Scientist: How does a small helical binder grip a site made mostly of loops, where greasy and aromatic side chains lie among charges and exposed backbone? The target is a DUF1499 domain-containing protein from Salinivibrio.

Its sequence is: MGKNLLGLIVLFTLFGCSKGGPMAKQPPVTACGDSPNCVSTEDTRATFQLAPLPLANTDVALATIVEKIASMPGAQVVAAQENYAHLRFTTRVLRFVDDVEVSLSDNQLALRSASRIGYYDFGANRRRADAIRRTLVEAKLVRPSGDH

The 94-residue minibinder starts as: GVTARDALVAFADPDKFQELRDEALADEEDPEVREAIEAFFDELARRLEEVREEAGDDEDELAERALEALRELSEQPPYRIIAGSLVERFEAQQ

The predicted pose of the binder on its target:
Amino acid sequence: MGKNLLGLIVLFTLFGCSKGGPMAKQPPVTACGDSPNCVSTEDTRATFQLAPLPLANTDVALATIVEKIASMPGAQVVAAQENYAHLRFTTRVLRFVDDVEVSLSDNQLALRSASRIGYYDFGANRRRADAIRRTLVEAKLVRPSGDH
Amino acid sequence: GVTARDALVAFADPDKFQELRDEALADEEDPEVREAIEAFFDELARRLEEVREEAGDDEDELAERALEALRELSEQPPYRIIAGSLVERFEAQQ
Repeated sequence: MGKNLLGLIVLFTLFGCSKGGPMAKQPPVTACGDSPNCVSTEDTRATFQLAPLPLANTDVALATIVEKIASMPGAQVVAAQENYAHLRFTTRVLRFVDDVEVSLSDNQLALRSASRIGYYDFGANRRRADAIRRTLVEAKLVRPSGDH
Repeated sequence: GVTARDALVAFADPDKFQELRDEALADEEDPEVREAIEAFFDELARRLEEVREEAGDDEDELAERALEALRELSEQPPYRIIAGSLVERFEAQQ
């Protein structure tokens, strides 16, 4: 076990390099796929689009935002980095797991909420994204819609 | 943790079933999609009445028959997409 120091070093560098290897940075929040079980601020197609989430001010840290999202029912932080976080949400009745990803860029919060499998989510991901927006606006971490 | 069995038992409960139906329709504004959702829940409600009658107090039987009803609906064009999505998600929980 501890006798494979060379194997451990290779394994550590491969995992570390592979995950952040080409750029050593957090994965970006992306557009959705083709199934209508996803919403994202990074998508421009009406079915998938979320309105921008501008930060209330330049001092808002992602960790503060994540802490507030994690207080929502069914939320669990999976991974958190300086400018990226991944949460999972478990639905109340059917216990389905959906993924929420957030990142900070240019004084805005990028947000994606998506189901892992299945084609149809009954609007669950859009309702969750809307609830996240309301929660963050009420906490004064994100500006209300129409305020720039 | 959560299991597919427990989730299927909850789905077959009439009060929780109605809550899920209401949530599915709450923010859907496309009339064609709303009609598809309503048709699915109407038919599933009818089948789940039979499932509850046949399973009685046996929750294992209730869950098995509820999933089978969903599988049957996933083979029928009006319900295929919605039922199929649910079957995929329940089977992933197992």

Colleague: It has to cover nonpolar surface while finding partners for the polar groups it takes out of water. All structures and binding effects here are computed predictions, not experimental measurements. Each variant is made from, and compared with, the working design, meaning the best so far.

Scientist: What does A24M do in the binder's second helix?

Colleague: It is predicted to weaken binding. Ala24 rests against the target's Phe122, and there may be too little room for a long methionine. That is an inference, since the variant cannot be placed reliably on the target.

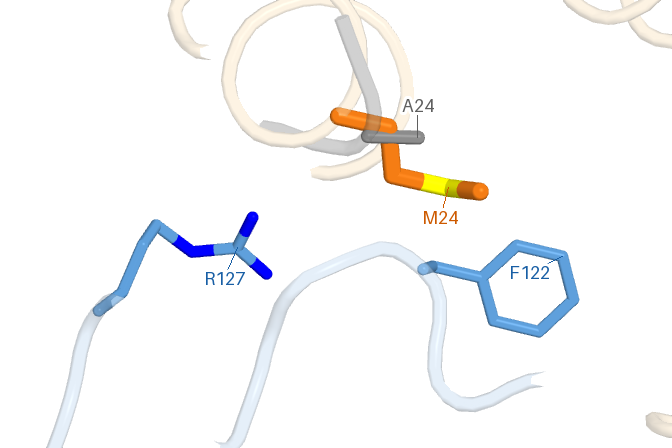
A24M beside target Phe122 and Arg127, with the old side chain gray, the new one orange and target residues blue. Dashes in these pictures mark polar contacts in a single prediction; the text goes by what most predictions agree on, which may be fewer bonds.

Scientist: And R89I, in the fifth helix?

Colleague: That is predicted to weaken binding greatly. Arg89 lies along the target's Phe96 and Ile117, forms a salt bridge with its Asp98 and hydrogen-bonds to its Ser115. Isoleucine's position is uncertain, but it has neither the reach nor the charged tip for that combined job.

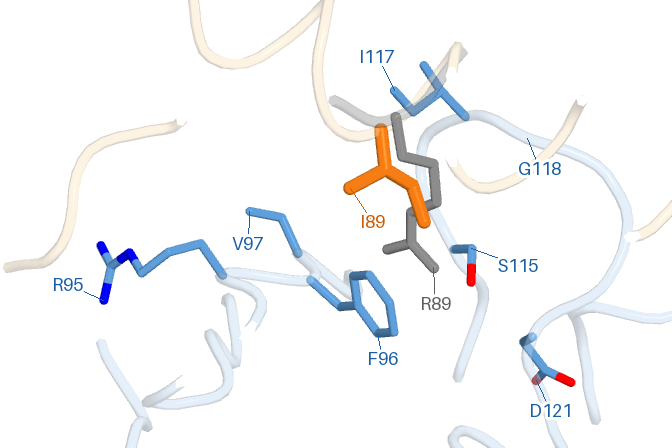
R89I with target Arg95, Phe96, Val97, Ser115 and Ile117.

Scientist: What about E88Q together with R89W?

Colleague: The pair is predicted to weaken binding sharply, and no dependable complex emerges. Binder Glu88 hydrogen-bonds to the backbone of target Gly118, which glutamine could in principle also do. Tryptophan cannot replace the salt bridge to target Asp98, making it the likelier cause, though the effects are not separated.

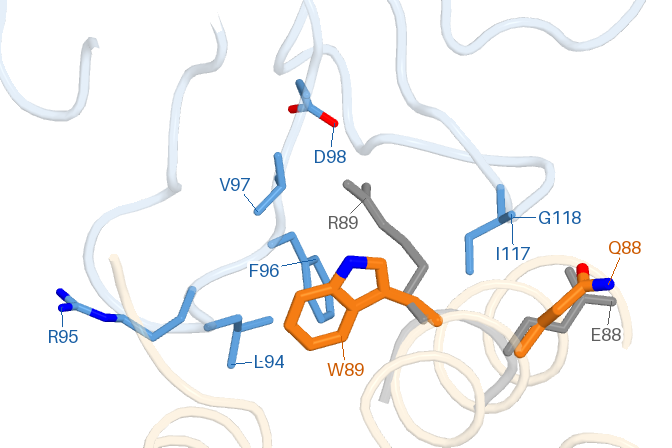
R89W and E88Q laid onto the earlier design's pose, near target Phe96, Asp98, Ile117 and Gly118.

Scientist: How does E23Q fare in the second helix?

Colleague: It is predicted to weaken binding by a wide margin. Glu23 forms a salt bridge with target Arg92, while its backbone hydrogen-bonds to target Arg127. Glutamine preserves the backbone and approximate shape, which points to the missing charge, although the variant's own contacts are unresolved.

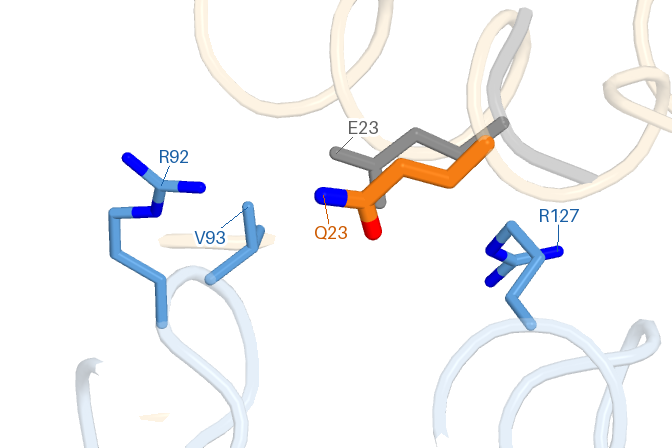
E23Q near target Arg92, Val93 and Arg127.

Scientist: What happens with R89F?

Colleague: Binding is predicted to weaken greatly, with no trustworthy arrangement of the complex. A ring might seem a natural neighbour for target Phe96, but it offers no charge or hydrogen bond to target Asp98 and Ser115. Nonpolar contact alone appears insufficient here.

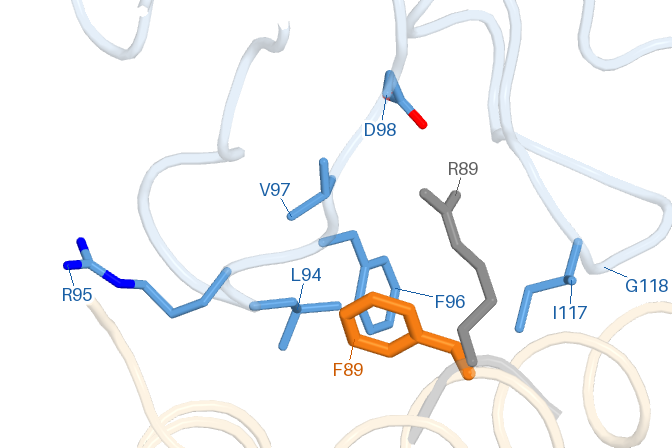
R89F superimposed on the earlier design's pose, with target Phe96, Val97, Asp98 and Ile117.

Scientist: Suppose the second helix takes both E19D and L20P?

Colleague: Together they are predicted to weaken binding severely. Binder Glu19 pairs with target Arg92, and binder Leu20 covers target Val93 and Leu94. Aspartate shortens the acid's reach, while proline removes a backbone hydrogen-bond donor and tends to disrupt helices. Either could contribute, and the structure is too uncertain to tell.

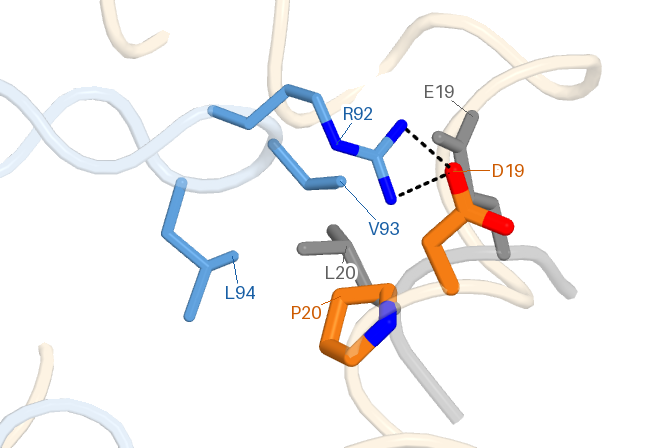
L20P and E19D beside target Arg92, Val93 and Leu94.

Scientist: And E19R, with V33A in the third helix?

Colleague: This variant is predicted to weaken binding. It puts a positive charge where Glu19 meets the positive target Arg92, and trims Val33, which only grazes target Tyr120. Repulsion is plausible, but the new contacts are unknown and neither change is isolated.

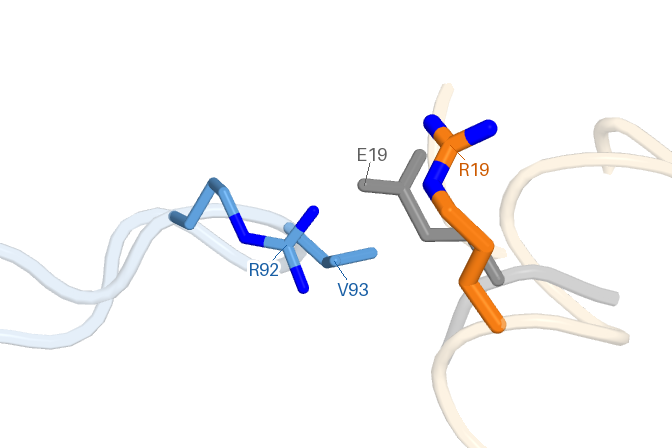
E19R with target Arg92 and Val93.

Scientist: What comes of A7V in the first helix plus Q93W near the binder's C-terminus?

Colleague: A large weakening of binding is predicted. Binder Ala7 sits against target Leu94. Binder Gln93 hydrogen-bonds to the backbone of target Leu94 and Arg95 and touches target Phe96. Both replacements add bulk, and tryptophan lacks an amide that can both donate and accept hydrogen bonds. Without a settled structure, crowding and lost bonds both remain possible.

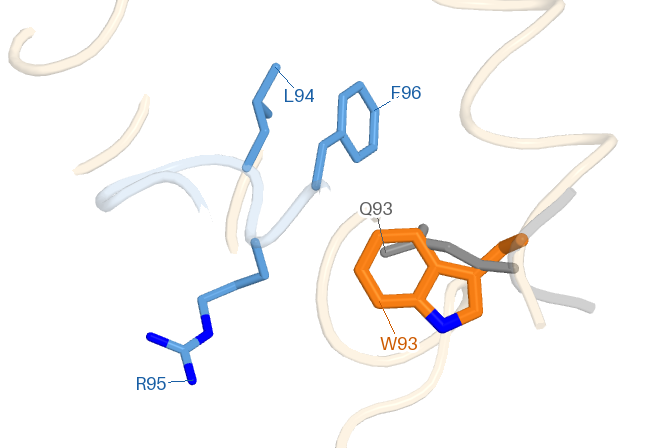
Q93W beside target Leu94, Arg95 and Phe96.

Scientist: What does Q93I do alone?

Colleague: It is predicted to weaken binding. Its placement is unclear, but an isoleucine side chain cannot hydrogen-bond to the target's backbone, even if it still reaches target Phe96. That suggests glutamine's amide is useful here.

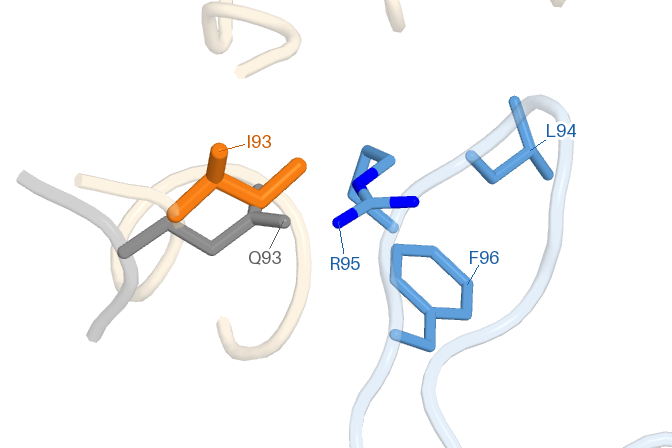
Q93I with target Leu94, Arg95 and Phe96.

Scientist: How about V2I, in the binder's opening loop, with R89Y?

Colleague: They are predicted to weaken binding greatly, leaving the binder's position in doubt. Val2 touches target Arg95, and isoleucine is a modest enlargement. Tyrosine has a hydroxyl but no positive charge for target Asp98. Losing Arg89 would fit the other variants at that position, though V2I may contribute.

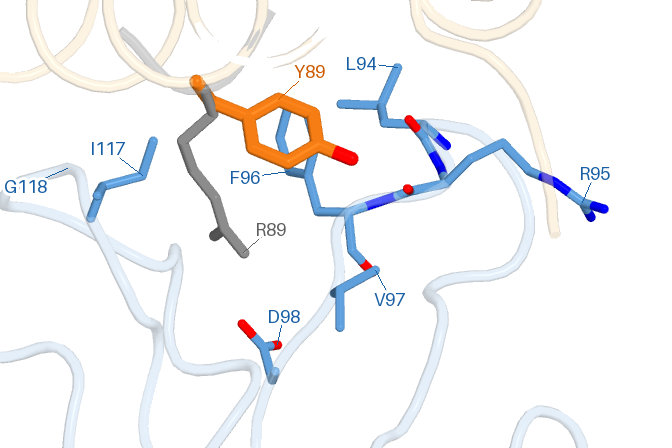
R89Y laid onto the earlier design's pose, near target Arg95, Phe96, Asp98 and Ile117.

Scientist: And V2F?

Colleague: That is predicted to strengthen binding greatly, and it becomes the working design. Where valine meets only target Arg95, Phe2 lies against both Arg95 and Leu94, so the larger ring probably covers more nonpolar surface. Elsewhere, binder Ile82 gains contact with target Tyr120, and binder Glu23 loses its salt bridge to target Arg92. That bridge alone may therefore not explain the E23Q result.

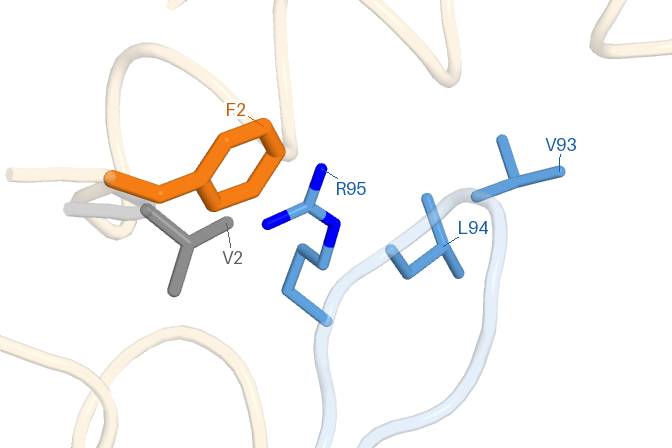
V2F beside target Val93, Leu94 and Arg95.

Scientist: From there, what follows from F2I with S85E in the fifth helix?

Colleague: Binding is predicted to weaken sharply, and the complex is poorly defined. Binder Ser85 nestles against target Gly118 and Tyr120, hydrogen-bonding to the backbone of Tyr119 and Tyr120. A longer, charged glutamate may not fit that loop. The ring of binder Phe2 is also gone, so the blame cannot be divided.

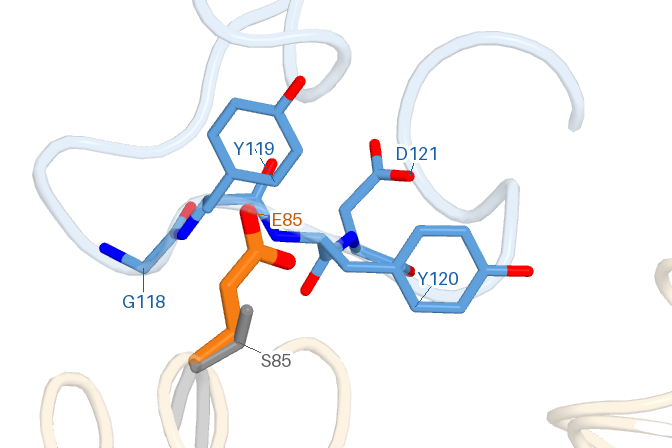
S85E superimposed on the earlier design's pose, with target Gly118, Tyr119, Tyr120 and Asp121.

Scientist: What about the neighbouring change L86K?

Colleague: It is predicted to weaken binding severely. Leu86 contacts the target's Phe96 and Phe122. No reliable geometry is available for lysine, but burying its charge in that nonpolar setting would probably be costly.

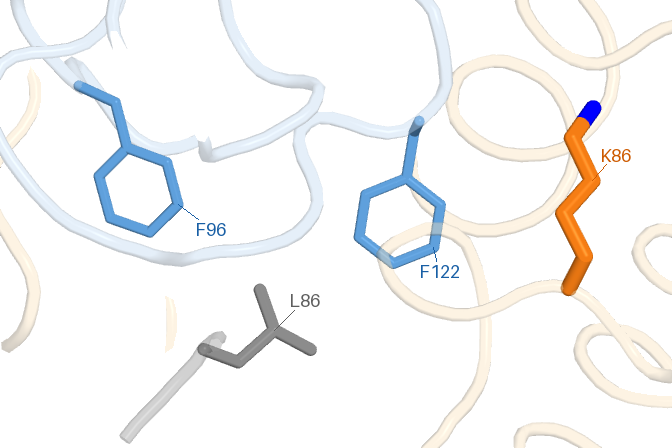
L86K laid onto the earlier design's pose, beside target Phe96 and Phe122.

Scientist: How do F11L in the first helix and F90I in the fifth fare together?

Colleague: They are predicted to strengthen binding, and both join Phe2 in the working design. Both original rings contact target Leu94. Now Leu11 only brushes it, and Ile90 leaves it while staying against target Phe96.

Contacts shift elsewhere too. Binder Glu19 reaches target Val93, binder Ile37 meets target Phe122, and the backbone of binder Ala26 hydrogen-bonds to target Arg127. Meanwhile the binder's Ala7, Lys16 and Ser85 lose their packing against the target's Leu94, Val93 and Gly118, respectively. Smaller side chains may let the binder settle differently, but neither change can be credited alone.

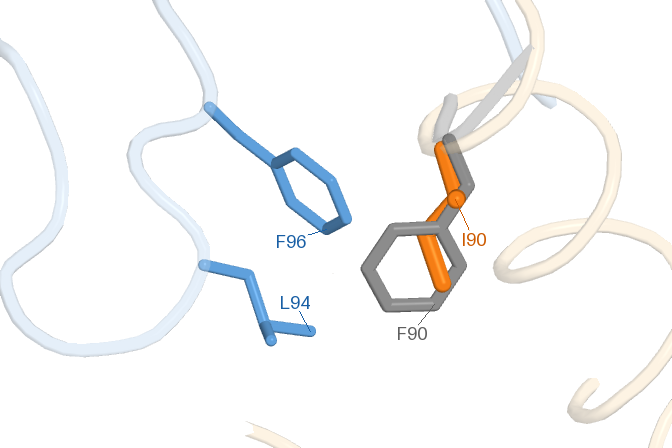
F90I with target Leu94 and Phe96.

Scientist: What does L86A do in that setting?

Colleague: The prediction is much weaker binding. Alanine hardly reaches target Phe96 and loses target Phe122. Binder Ser85 regains target Gly118, but the new contacts from binder Ala26 and Ile37 disappear. Taken with L86K, this suggests the position needs both nonpolar character and enough bulk to span the rings.

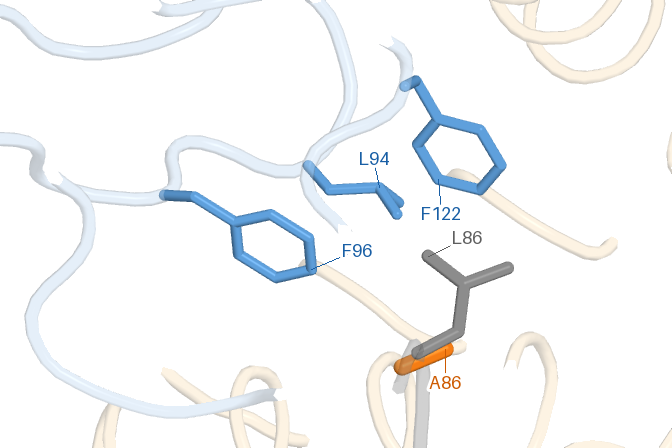
L86A near target Leu94, Phe96 and Phe122.

Scientist: And A10Q, in the first helix?

Colleague: Predicted binding is essentially unchanged, so the working design keeps alanine. Either side chain merely skims target Val93, as one might expect at the rim of an interface. Binder Arg89 loses its hydrogen bond to target Ser115 without evident cost, hinting that this bond is a lesser part of its role.

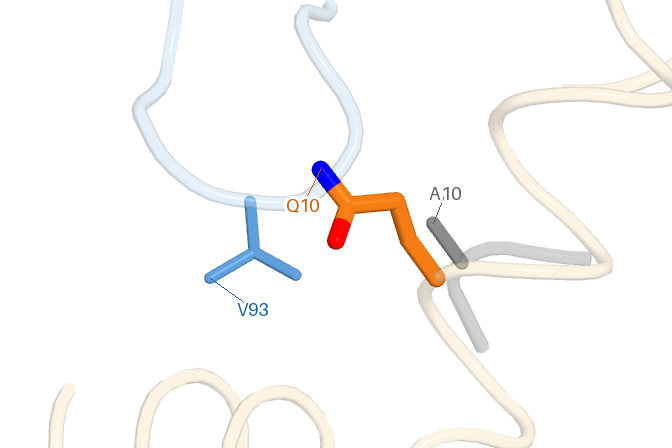
A10Q beside target Val93.

Scientist: What happens with I82M, in the fifth helix?

Colleague: It is predicted to strengthen binding and is kept. Methionine touches target Tyr120 and Phe122, just as isoleucine does. Binder Phe40 gains contact with target Phe122, and binder Arg89 adds a hydrogen bond to the backbone of target Val97. Binder Ala26 loses target Arg127, and binder Ile37 loses target Phe122. A flexible, unbranched chain may fit the rings better, though these exchanges do not clearly explain the gain.

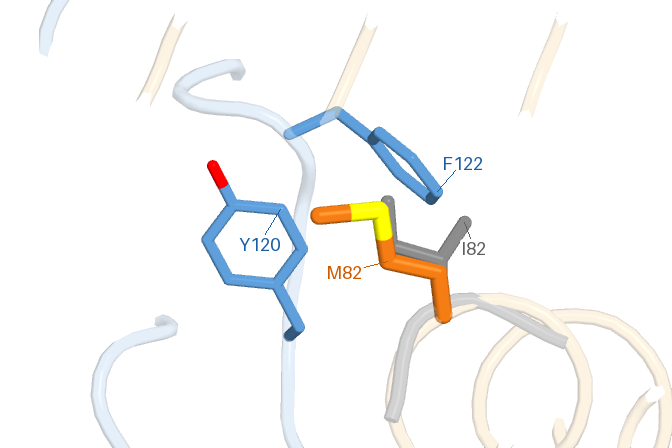
I82M with target Tyr120 and Phe122.

Scientist: Which design comes out best overall?

Colleague: The one carrying V2F, F11L, I82M and F90I. It is predicted to bind far more strongly than the start, with a confidently modelled interface in which binder Glu23 again pairs with target Arg92.

Its sequence is: GFTARDALVALADPDKFQELRDEALADEEDPEVREAIEAFFDELARRLEEVREEAGDDEDELAERALEALRELSEQPPYRIMAGSLVERIEAQQ

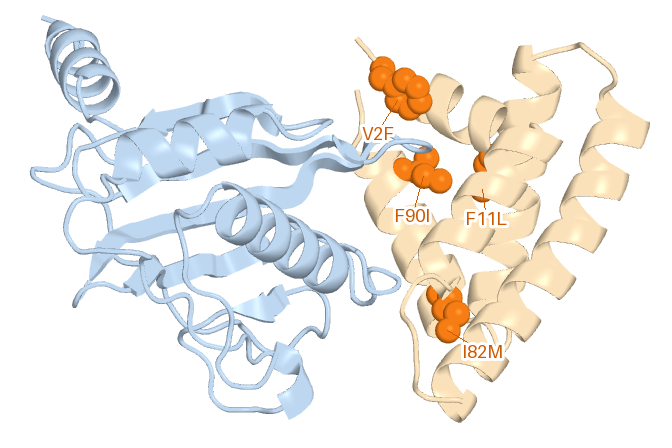
The whole final complex, with the target pale blue, the binder pale orange and side chains that differ from the start as orange spheres.

Scientist: So what does this target want from a binder?

Colleague: The predictions favor nonpolar side chains of well-matched size. On the binder, that means phenylalanine at position 2 against target Leu94 and Arg95, leucine at 86 across target Phe96 and Phe122, methionine at 82 beside target Tyr120 and Phe122, and a small alanine at 24. Leu11 and Ile90 are favored as a pair over phenylalanines.

They also favor specific polar partners: binder Arg89 for target Asp98, binder Glu23 near target Arg92, and binder Gln93 for the backbone of target Leu94 and Arg95. Keeping the binder's acidic Glu19, nonpolar Leu20 and small, hydrogen-bonding Ser85 looks sensible, though that evidence comes only from paired changes.

The predictions argue against replacing Arg89 with an aliphatic or aromatic residue, neutralizing Glu23, removing the amide at 93, adding bulk at 24, or putting a charge or a cavity at 86. Proline within the second helix is probably best avoided too.